The binder covers a broad face of β-sheet on the chromophore lyase CpcS/CpeS from Cyanophyceae. Aromatic and aliphatic side chains lie among serines and threonines on this surface, with loops and a short helical stretch around the rim. The binder is a 75-residue miniprotein of three helices, and it lays the second and third across the sheet. All structures and effects described here come from a structural model and are plausible predictions that no experiment has checked.

Target sequence: MTIQEFLELCVGNWFSQRSSYHFEKQQAESHKSELTIEWLDSDHPQVIAWCQHYQIDSTSAIGGKKISWNNSLDWGQPKQIGSTIIVVIPDPNMPQMGQILRGTNNQNPPIVGRYSLGSDRALTLQLEENNHCLEERLWFASDNLRLRTSLIKSPHGFSQTAFYSEIRKLPPKEVA

Starting binder: NKAEKIIEKYGKTPLKEKIVRLFKKSFAKGLQEEYKKYLEDPEVVKEAIETVNKEIEKHAEKAVENLAERIKKEQ

Folding the sequences together gives this model.
């Protein structure tokens, strides 16, 4: 499986459930979200702008993803809506690994990280910010079931770990 | 760090089992209903739930193993 094929499978609308464990508090939490994942071509203005910010040739990027989420289906929880963009820049000699640029609404320029798509067909993302390291792994148990894990490492140990189950939402039946 | 004290006193297994239990309980409330909406085939739903439960166990083991290794490096 190539990185492009992996990213194409991510596109769509998803129902996402997360369970997280906070190591210090020794407590689990759960959350539900709807995700929309859209493809951004390499000539998209945002892909070009972020590559230019880091003096990266934008033609080196395969493209990007815009991930939008909301928790409107998570009854009784505070409303959370947001989006992030991830630009993927393969290593030209080893395209199963490379750089990512990830931006959030409340951040300065995007954070630089790395990806690796393993022979086990799992994508690993690694980013660092403010002495914390985020490691995320994602893979498809089937075309319609995406699993994801996260681990946030701090200087004193682990802050939290999480597991996600993400199921592709079927479109409504065709309206006549 | 309370998680580190548990590992030092009782080993890795009790913390792993706690995380597995909490994660499986958390997903059990919503998996069957939400998966039925989107997968439709009851056998596919059953297989999806079994897969998620297996992967929860693998993830919890990896997370606790990484924490135990970090404790050893700091000592």
């Amino acid at each position: 499986m190539t990185i492009q094929e992996f990213l194409e499978l991510c596109v769509g609308n998803w129902f996402s459930q997360r369970s997280s464990y906070h190591f210090e508090k020794q407590q689990a939490e759960s959350h539900k979200s709807e995700l929309t994942i859209e493809w951004l071509d390499s000539d998209h203005p945002q892909v070009i702008a972020w590559c230019q910010h880091y003096q990266i040739d934008s033609t080196s990027a395969i493209g990007g993803k815009k991930i939008s989420w909301n928790n409107s289906l998570d009854w009784g929880q505070p409303k959370q809506i947001g989006s992030t963009i991830i630009v993927v820049i393969p290593d030209p000699n080893m395209p199963q690994m490379g750089q990512i640029l990830r931006g959030t609404n409340n951040q300065n320029p995007p954070i630089v990280g790395r990806y690796s798509l393993g022979s086990d067909r799992a994508l690993t993302l690694q980013l660092e910010e403010n002495n914390h390291c985020l490691e995320e792994r994602l893979w498809f148990a089937s075309d319609n079931l995406r699993l994801r894990t996260s681990l946030i490492k701090s200087p004193h140990g682990f802050s939290q770990t999480a597991f996600y189950s993400e199921i592709r939402k079927l479109p409504p039946k065709e309206v006549a | 760090n309370k998680a580190e004290k548990i590992i030092e006193k009782y080993g890795k297994t009790p913390l792993k089992e706690k995380i597995v239990r909490l994660f499986k309980k958390s997903f059990a409330k919503g998996l069957q209903e939400e998966y039925k909406k989107y997968l439709e085939d009851p056998e596919v739903v059953k297989e999806a739930i079994e897969t998620v439960n297996k992967e929860i166990e693998k993830h919890a083991e990896k997370a606790v193993e990484n924490l135990a290794e970090r404790i050893k490096k700091e000592q």

Each mutant is built on and compared with the template, the best design so far, which at first is the starting binder.

The first mutant changes G to S at position 30, in helix 2, and L to Y at position 39, in the loop that follows. It is predicted to strengthen binding and becomes the template. The glycine only grazes target Q17, whereas the serine hydrogen bonds to it. Binder L39 rests on target I167; the tyrosine instead reaches target N144 and L170 and hydrogen bonds to the backbone of R168. Both changes put a hydroxyl near a polar part of the target, and either could account for the gain.

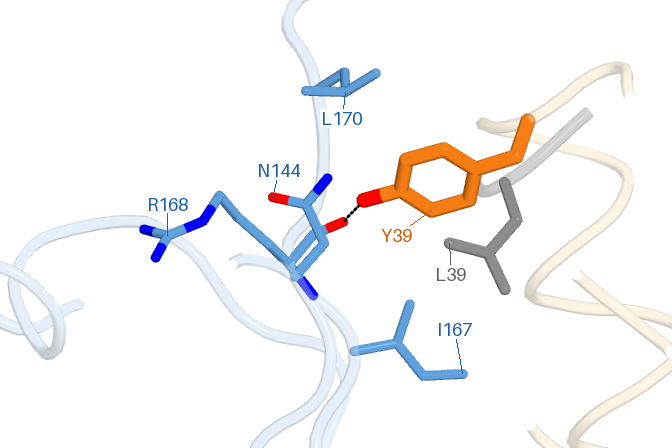
L to Y at position 39, with the old side chain in gray, the new one in orange and target N144, I167, R168 and L170 in blue. Here and below, any dashes link polar atoms that lie close in one sampled model; only those that persist from model to model count as bonds in the text.

Next come K to E at position 2, K to E at position 18, Y to L at position 35 and Y to L at position 39. The result is a large predicted loss, and the template stays. The binder adopts a different pose. In helix 1, position 2 leaves target Q26 for S142, where its new negative charge lies close to target D143. In helix 2, position 18 loses target Y21, and position 35 moves from target L145 and I167 to target F23. Binder L39 finds no lasting partner. With the whole binder displaced, the charge reversals cannot be separated from the loss of the tyrosines.

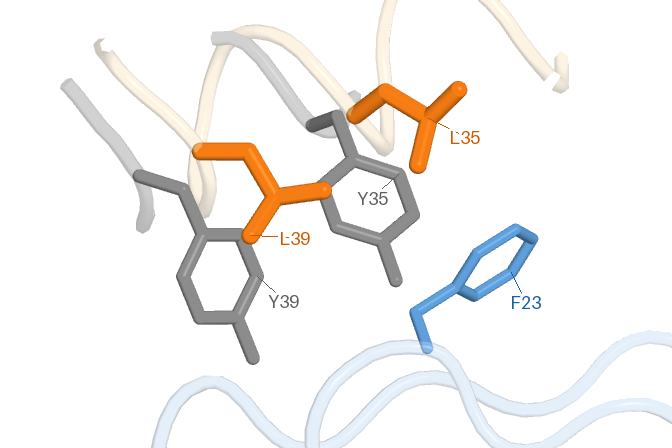
Y to L at positions 35 and 39, with target F23 drawn and the old binder laid onto the new pose.

A mutant combining F to V at position 23, Y to E at position 38, Y to L at position 39 and E to Q at position 55 ranks far worse and is dropped. Binder F23, in helix 2, spreads over target S19, S20, Y21, A162 and F163, while valine just brushes S19. Position 38 trades target K169 and L170 for I167, position 39 loses its contacts, and position 55, in helix 3, keeps target W139 and F163 but loses L147. The pose also shifts. Removing a broad ring from the middle of the sheet is a likely cause, though it is not tested alone.

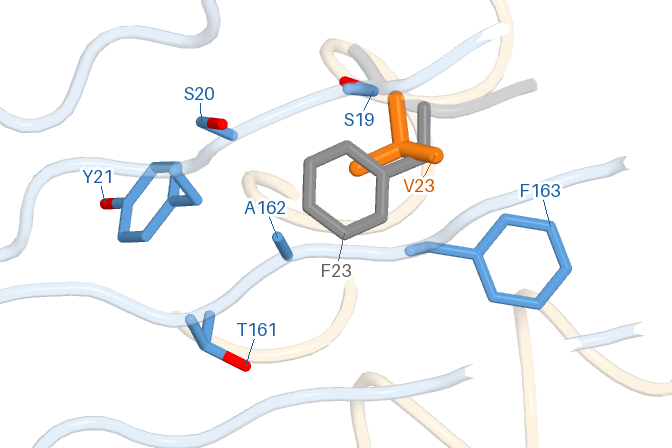
F to V at binder position 23, beside target S19, S20, Y21, T161, A162 and F163.

Changing E to M at position 4 and Y to H at position 39 leaves predicted binding about the same, so the template is kept. Position 4, in helix 1, hardly reaches target H156 with either side chain. Histidine reproduces the tyrosine's contacts with target N144 and L170 and its hydrogen bond to the R168 backbone, which suggests that one polar ring can stand in for another here. A salt bridge also appears between binder K62 and target E135, with no net benefit evident.

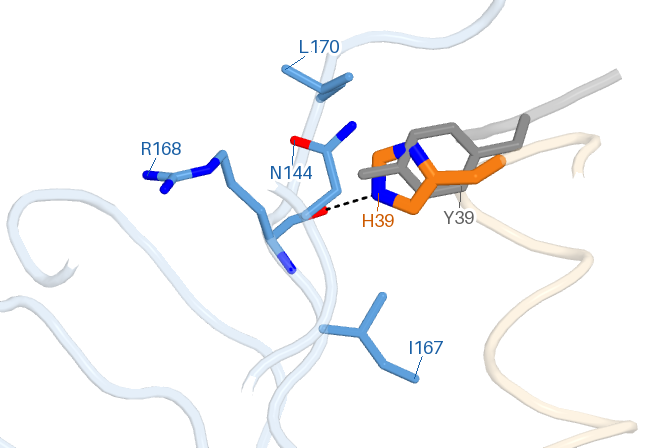
Y to H at position 39, among target N144, I167, R168 and L170.

Within helix 2, I to L at position 19 is paired with F to H at position 27. This is a predicted gain, and both changes enter the template. Position 19 lies against target Y21 before and after. Binder H27 keeps the phenylalanine's contacts with target Q17, R18, F163 and S165 and adds Y164. It also hydrogen bonds to target S19 and S165 and to the backbone of F163. A flat ring with polar nitrogens seems well suited to this serine-lined patch. The contacts point to H27 as the main contributor, although no mutant isolates it.

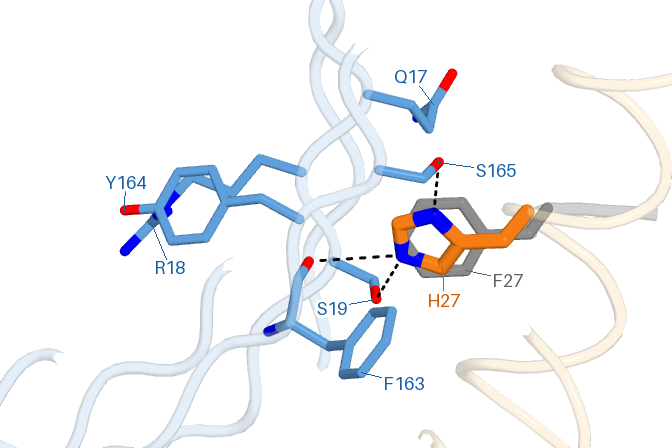
F to H at position 27, with target Q17, R18, S19, F163, Y164 and S165.

The next mutant carries L to Y at position 31 and H to V at position 59. It is expected to hurt binding severely and is not kept. In helix 2, binder L31 touches target I167, and tyrosine extends this to F15, Q17 and S165, with hydrogen bonds to the backbone of S165 and E166. In helix 3, binder V59 still meets target T149 and F163 but cannot make the histidine's hydrogen bonds to T161 and the A162 backbone. Those bonds may matter more than the tyrosine's additions, or the bulky tyrosine may itself fit poorly.

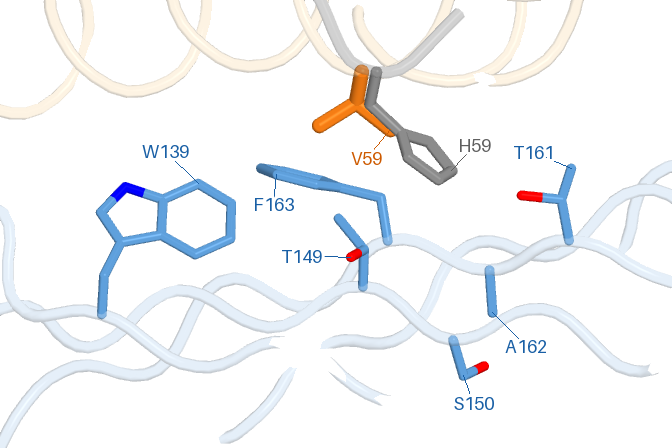
H to V at position 59, facing target W139, T149, S150, T161, A162 and F163.

Trimming L to A at position 15 and K to A at position 18 is predicted to weaken binding, and the template stands. Both original side chains, early in helix 2, lean on target Y21, and the lysine also hydrogen bonds to it. Neither alanine keeps a steady contact, and farther along the helix binder S26 loses its hydrogen bonds to target Q17 and S30. Methyl groups are probably too short to cover the target's tyrosine ring.

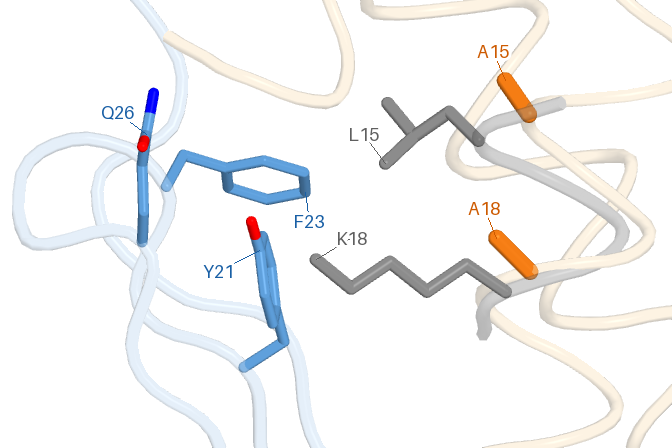
L to A at position 15 and K to A at position 18, near target Y21, F23 and Q26.

With S to L at position 30 and A to N at position 63, the mutant ranks level with the template, which is retained. Leucine widens the contact at position 30 from target Q17 to include F15 and I167. In helix 3, asparagine hydrogen bonds to target T161, which the alanine simply touches. Meanwhile binder F23 slips off target Y21, and binder S26 loses its bond to target S30. The gains and losses may cancel.

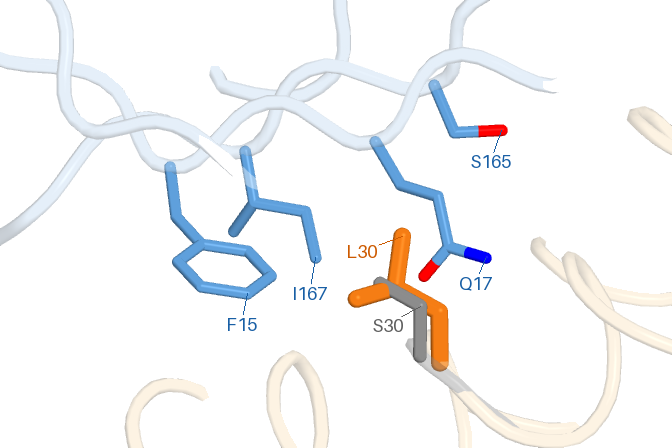
S to L at binder position 30, beside target F15, Q17, S165 and I167.

Another mutant brings together L to V at position 19, L to A at position 22, A to V at position 48 and L to A at position 67. It is a predicted loss, and none of the changes is kept. Binder V19 still meets target Y21, and V48, in helix 3, gains a firmer contact with target L145. However, A22 in helix 2 gives up target Y21 and scarcely reaches A28, while A67 in helix 3 keeps target F158 but loses target F23. Thinner hydrophobic cover over the target's aromatic rim is a reasonable explanation.

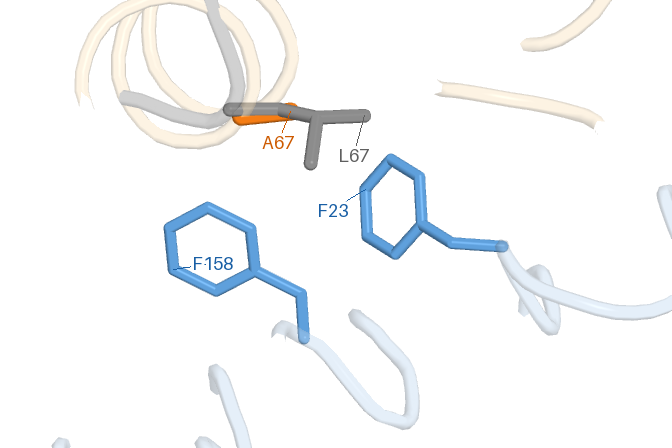
L to A at position 67, with target F23 and F158.

Y to L at position 35 together with Y to Q at position 39 is predicted to be roughly neutral, and the template is unchanged. Leucine sits on target I167 as the tyrosine does. Glutamine gives up target N144, L170 and the R168 backbone and only skims K173, while binder Y38 picks up a hydrogen bond to the backbone of target L170. The contacts of binder Y39 therefore look dispensable, or at least easy to offset.

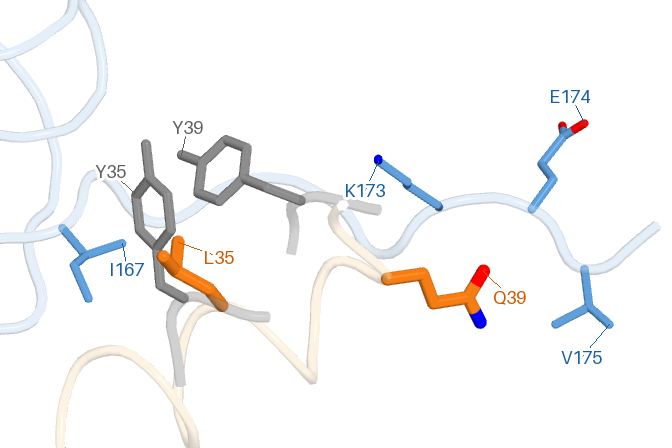
Y to Q at position 39 and Y to L at position 35, with target I167, K173, E174 and V175 and the old binder laid onto the new pose.

The following mutant has K to Y at position 2, H to W at position 27, L to M at position 31 and V to P at position 52. It ranks far worse and is set aside. Position 2 stays on target Q26, and position 31 moves from target I167 to F15, Q17 and S165. Binder W27 touches only target S165 and makes none of the histidine's hydrogen bonds, perhaps because it is too large for the site. Binder P52 keeps target F163 but loses L147, and since proline lacks a backbone NH, it may also distort helix 3. The tryptophan and the proline are both credible causes.

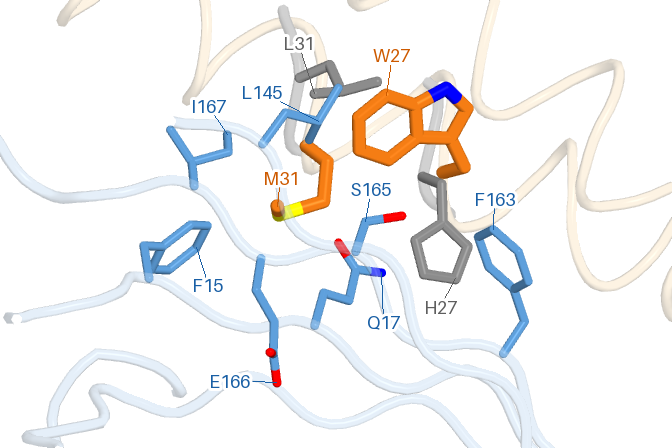
H to W at position 27 and L to M at position 31, among target F15, Q17, L145, F163, S165, E166 and I167.

In helix 3, I to M at position 56 and R to L at position 70 are together predicted to weaken binding greatly, so the template stays. Position 56 contacts target F163 with either side chain. Binder R70 lies against target G157 and hydrogen bonds to the backbone of P155, whereas leucine only grazes G157 and F158. Binder N66 also loses target F158, and binder K62 comes near the like-charged target R137. A looser hold on the target loop is the visible difference, but replacing a branched isoleucine with a flexible methionine could carry a cost that the contacts do not show.

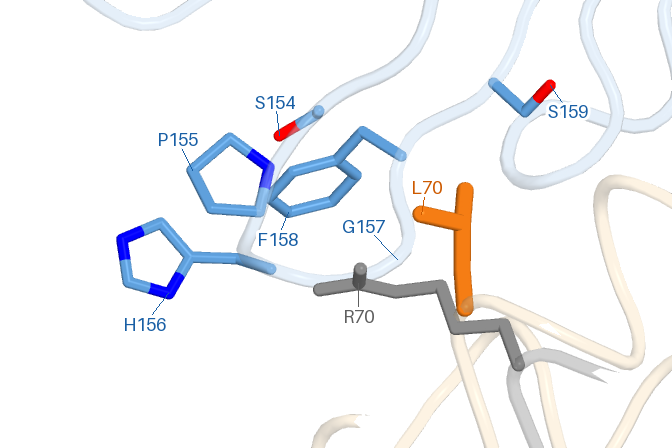
R to L at position 70, alongside the target loop from S154 to S159.

Back in helix 2, S to N at position 26 and E to K at position 34 make no appreciable difference to predicted binding and are not adopted. Binder S26 hydrogen bonds to target Q17 and S30; asparagine bonds to target S19 and S30 while resting against Q17. Either small polar residue appears to serve. Position 34 touches target F15 with either charge, probably through the aliphatic part of its side chain.

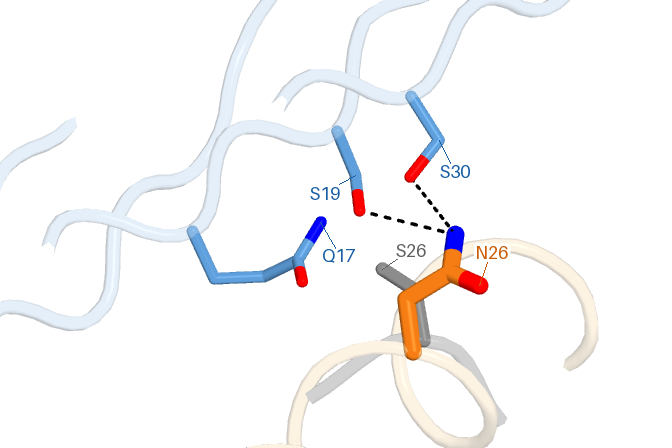
S to N at binder position 26, with target Q17, S19 and S30.

Pairing E to D at position 55 with R to L at position 70 gives a mutant that ranks about the same, and the template again stays. The shorter acid keeps target W139, L147 and F163 and adds a hydrogen bond to W139. Binder L70 gives up target P155 and G157 as before, but now settles against target K153. Losing the arginine is thus not always costly. This shifts suspicion for the earlier loss toward binder M56, although D55 or the leucine's new placement may be compensating here.

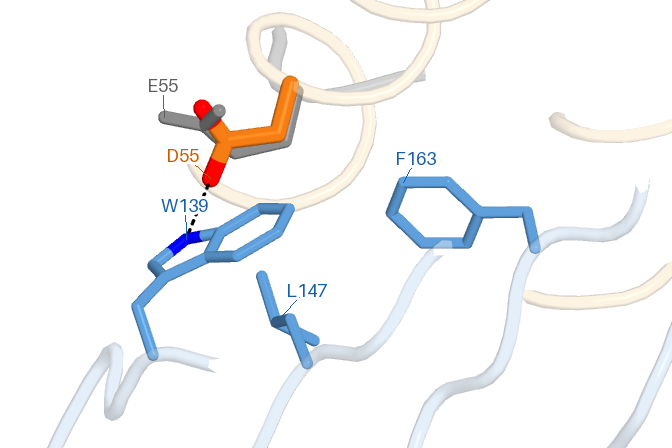
E to D at position 55, against target W139, L147 and F163.

A further mutant changes K to L at position 18, L to I at position 19, Y to L at position 39 and L to F at position 67. It is expected to help binding and becomes the template. Binder I19 touches target F23 as well as Y21. Binder F67 keeps target F23, now ring against ring, and exchanges F158 for S159, to which binder R70 gains a hydrogen bond. In contrast, binder L18 loses the lysine's hydrogen bond and most of its contact with target Y21, and binder L39 leaves target N144, R168 and L170 for a faint touch on K173. Better enclosure of target F23 may outweigh these losses, but the credit belongs to the set as a whole.

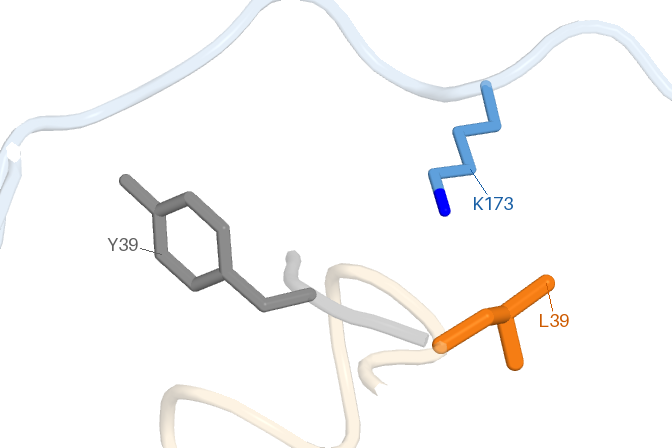
Y to L at position 39, with target K173 drawn and the old binder laid onto the new pose.

That mutant is the best design overall: NKAEKIIEKYGKTPLKELIVRLFKKSHAKSLQEEYKKYLEDPEVVKEAIETVNKEIEKHAEKAVENFAERIKKEQ

It ranks far better than the starting binder, and its interface is modelled with confidence. The net changes are K to L at position 18, F to H at position 27, G to S at position 30 and L to F at position 67. Positions 19 and 39 are back to their starting residues.

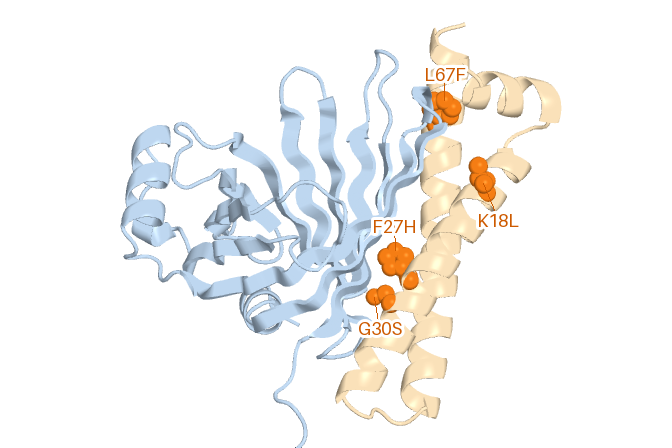
The final complex, with the target in pale blue, the binder in pale orange and the side chains that differ from the start as orange spheres.

Against this target, the predictions favor a binder that covers the exposed aromatic rings and supplies hydrogen bonds to the polar residues between them. In the middle of the sheet, that means a broad ring at binder position 23, histidine at 27 facing target S19 and S165, histidine at 59 facing target T161, and a small polar residue at 26. Binder V52 and I56 provide branched hydrophobic cover for target F163, and either acid at 55 fits beside target W139. At the rim, sizeable hydrophobic side chains at binder positions 15, 19, 22 and 67 are favored near target Y21 and F23. Binder positions 30, 34, 35, 39 and 63 appear more tolerant.

The changes to avoid are inferred from mutants that carry several at once. The predictions disfavor shrinking binder F23, cutting the rim leucines to alanine, and replacing the histidines with tryptophan at 27 or valine at 59. They also argue for caution with proline in helix 3, methionine at 56, tyrosine or methionine at 31, and acids at 2 and 18. They favor keeping the central rings and their hydrogen bonds intact while filling in the hydrophobic cover around them.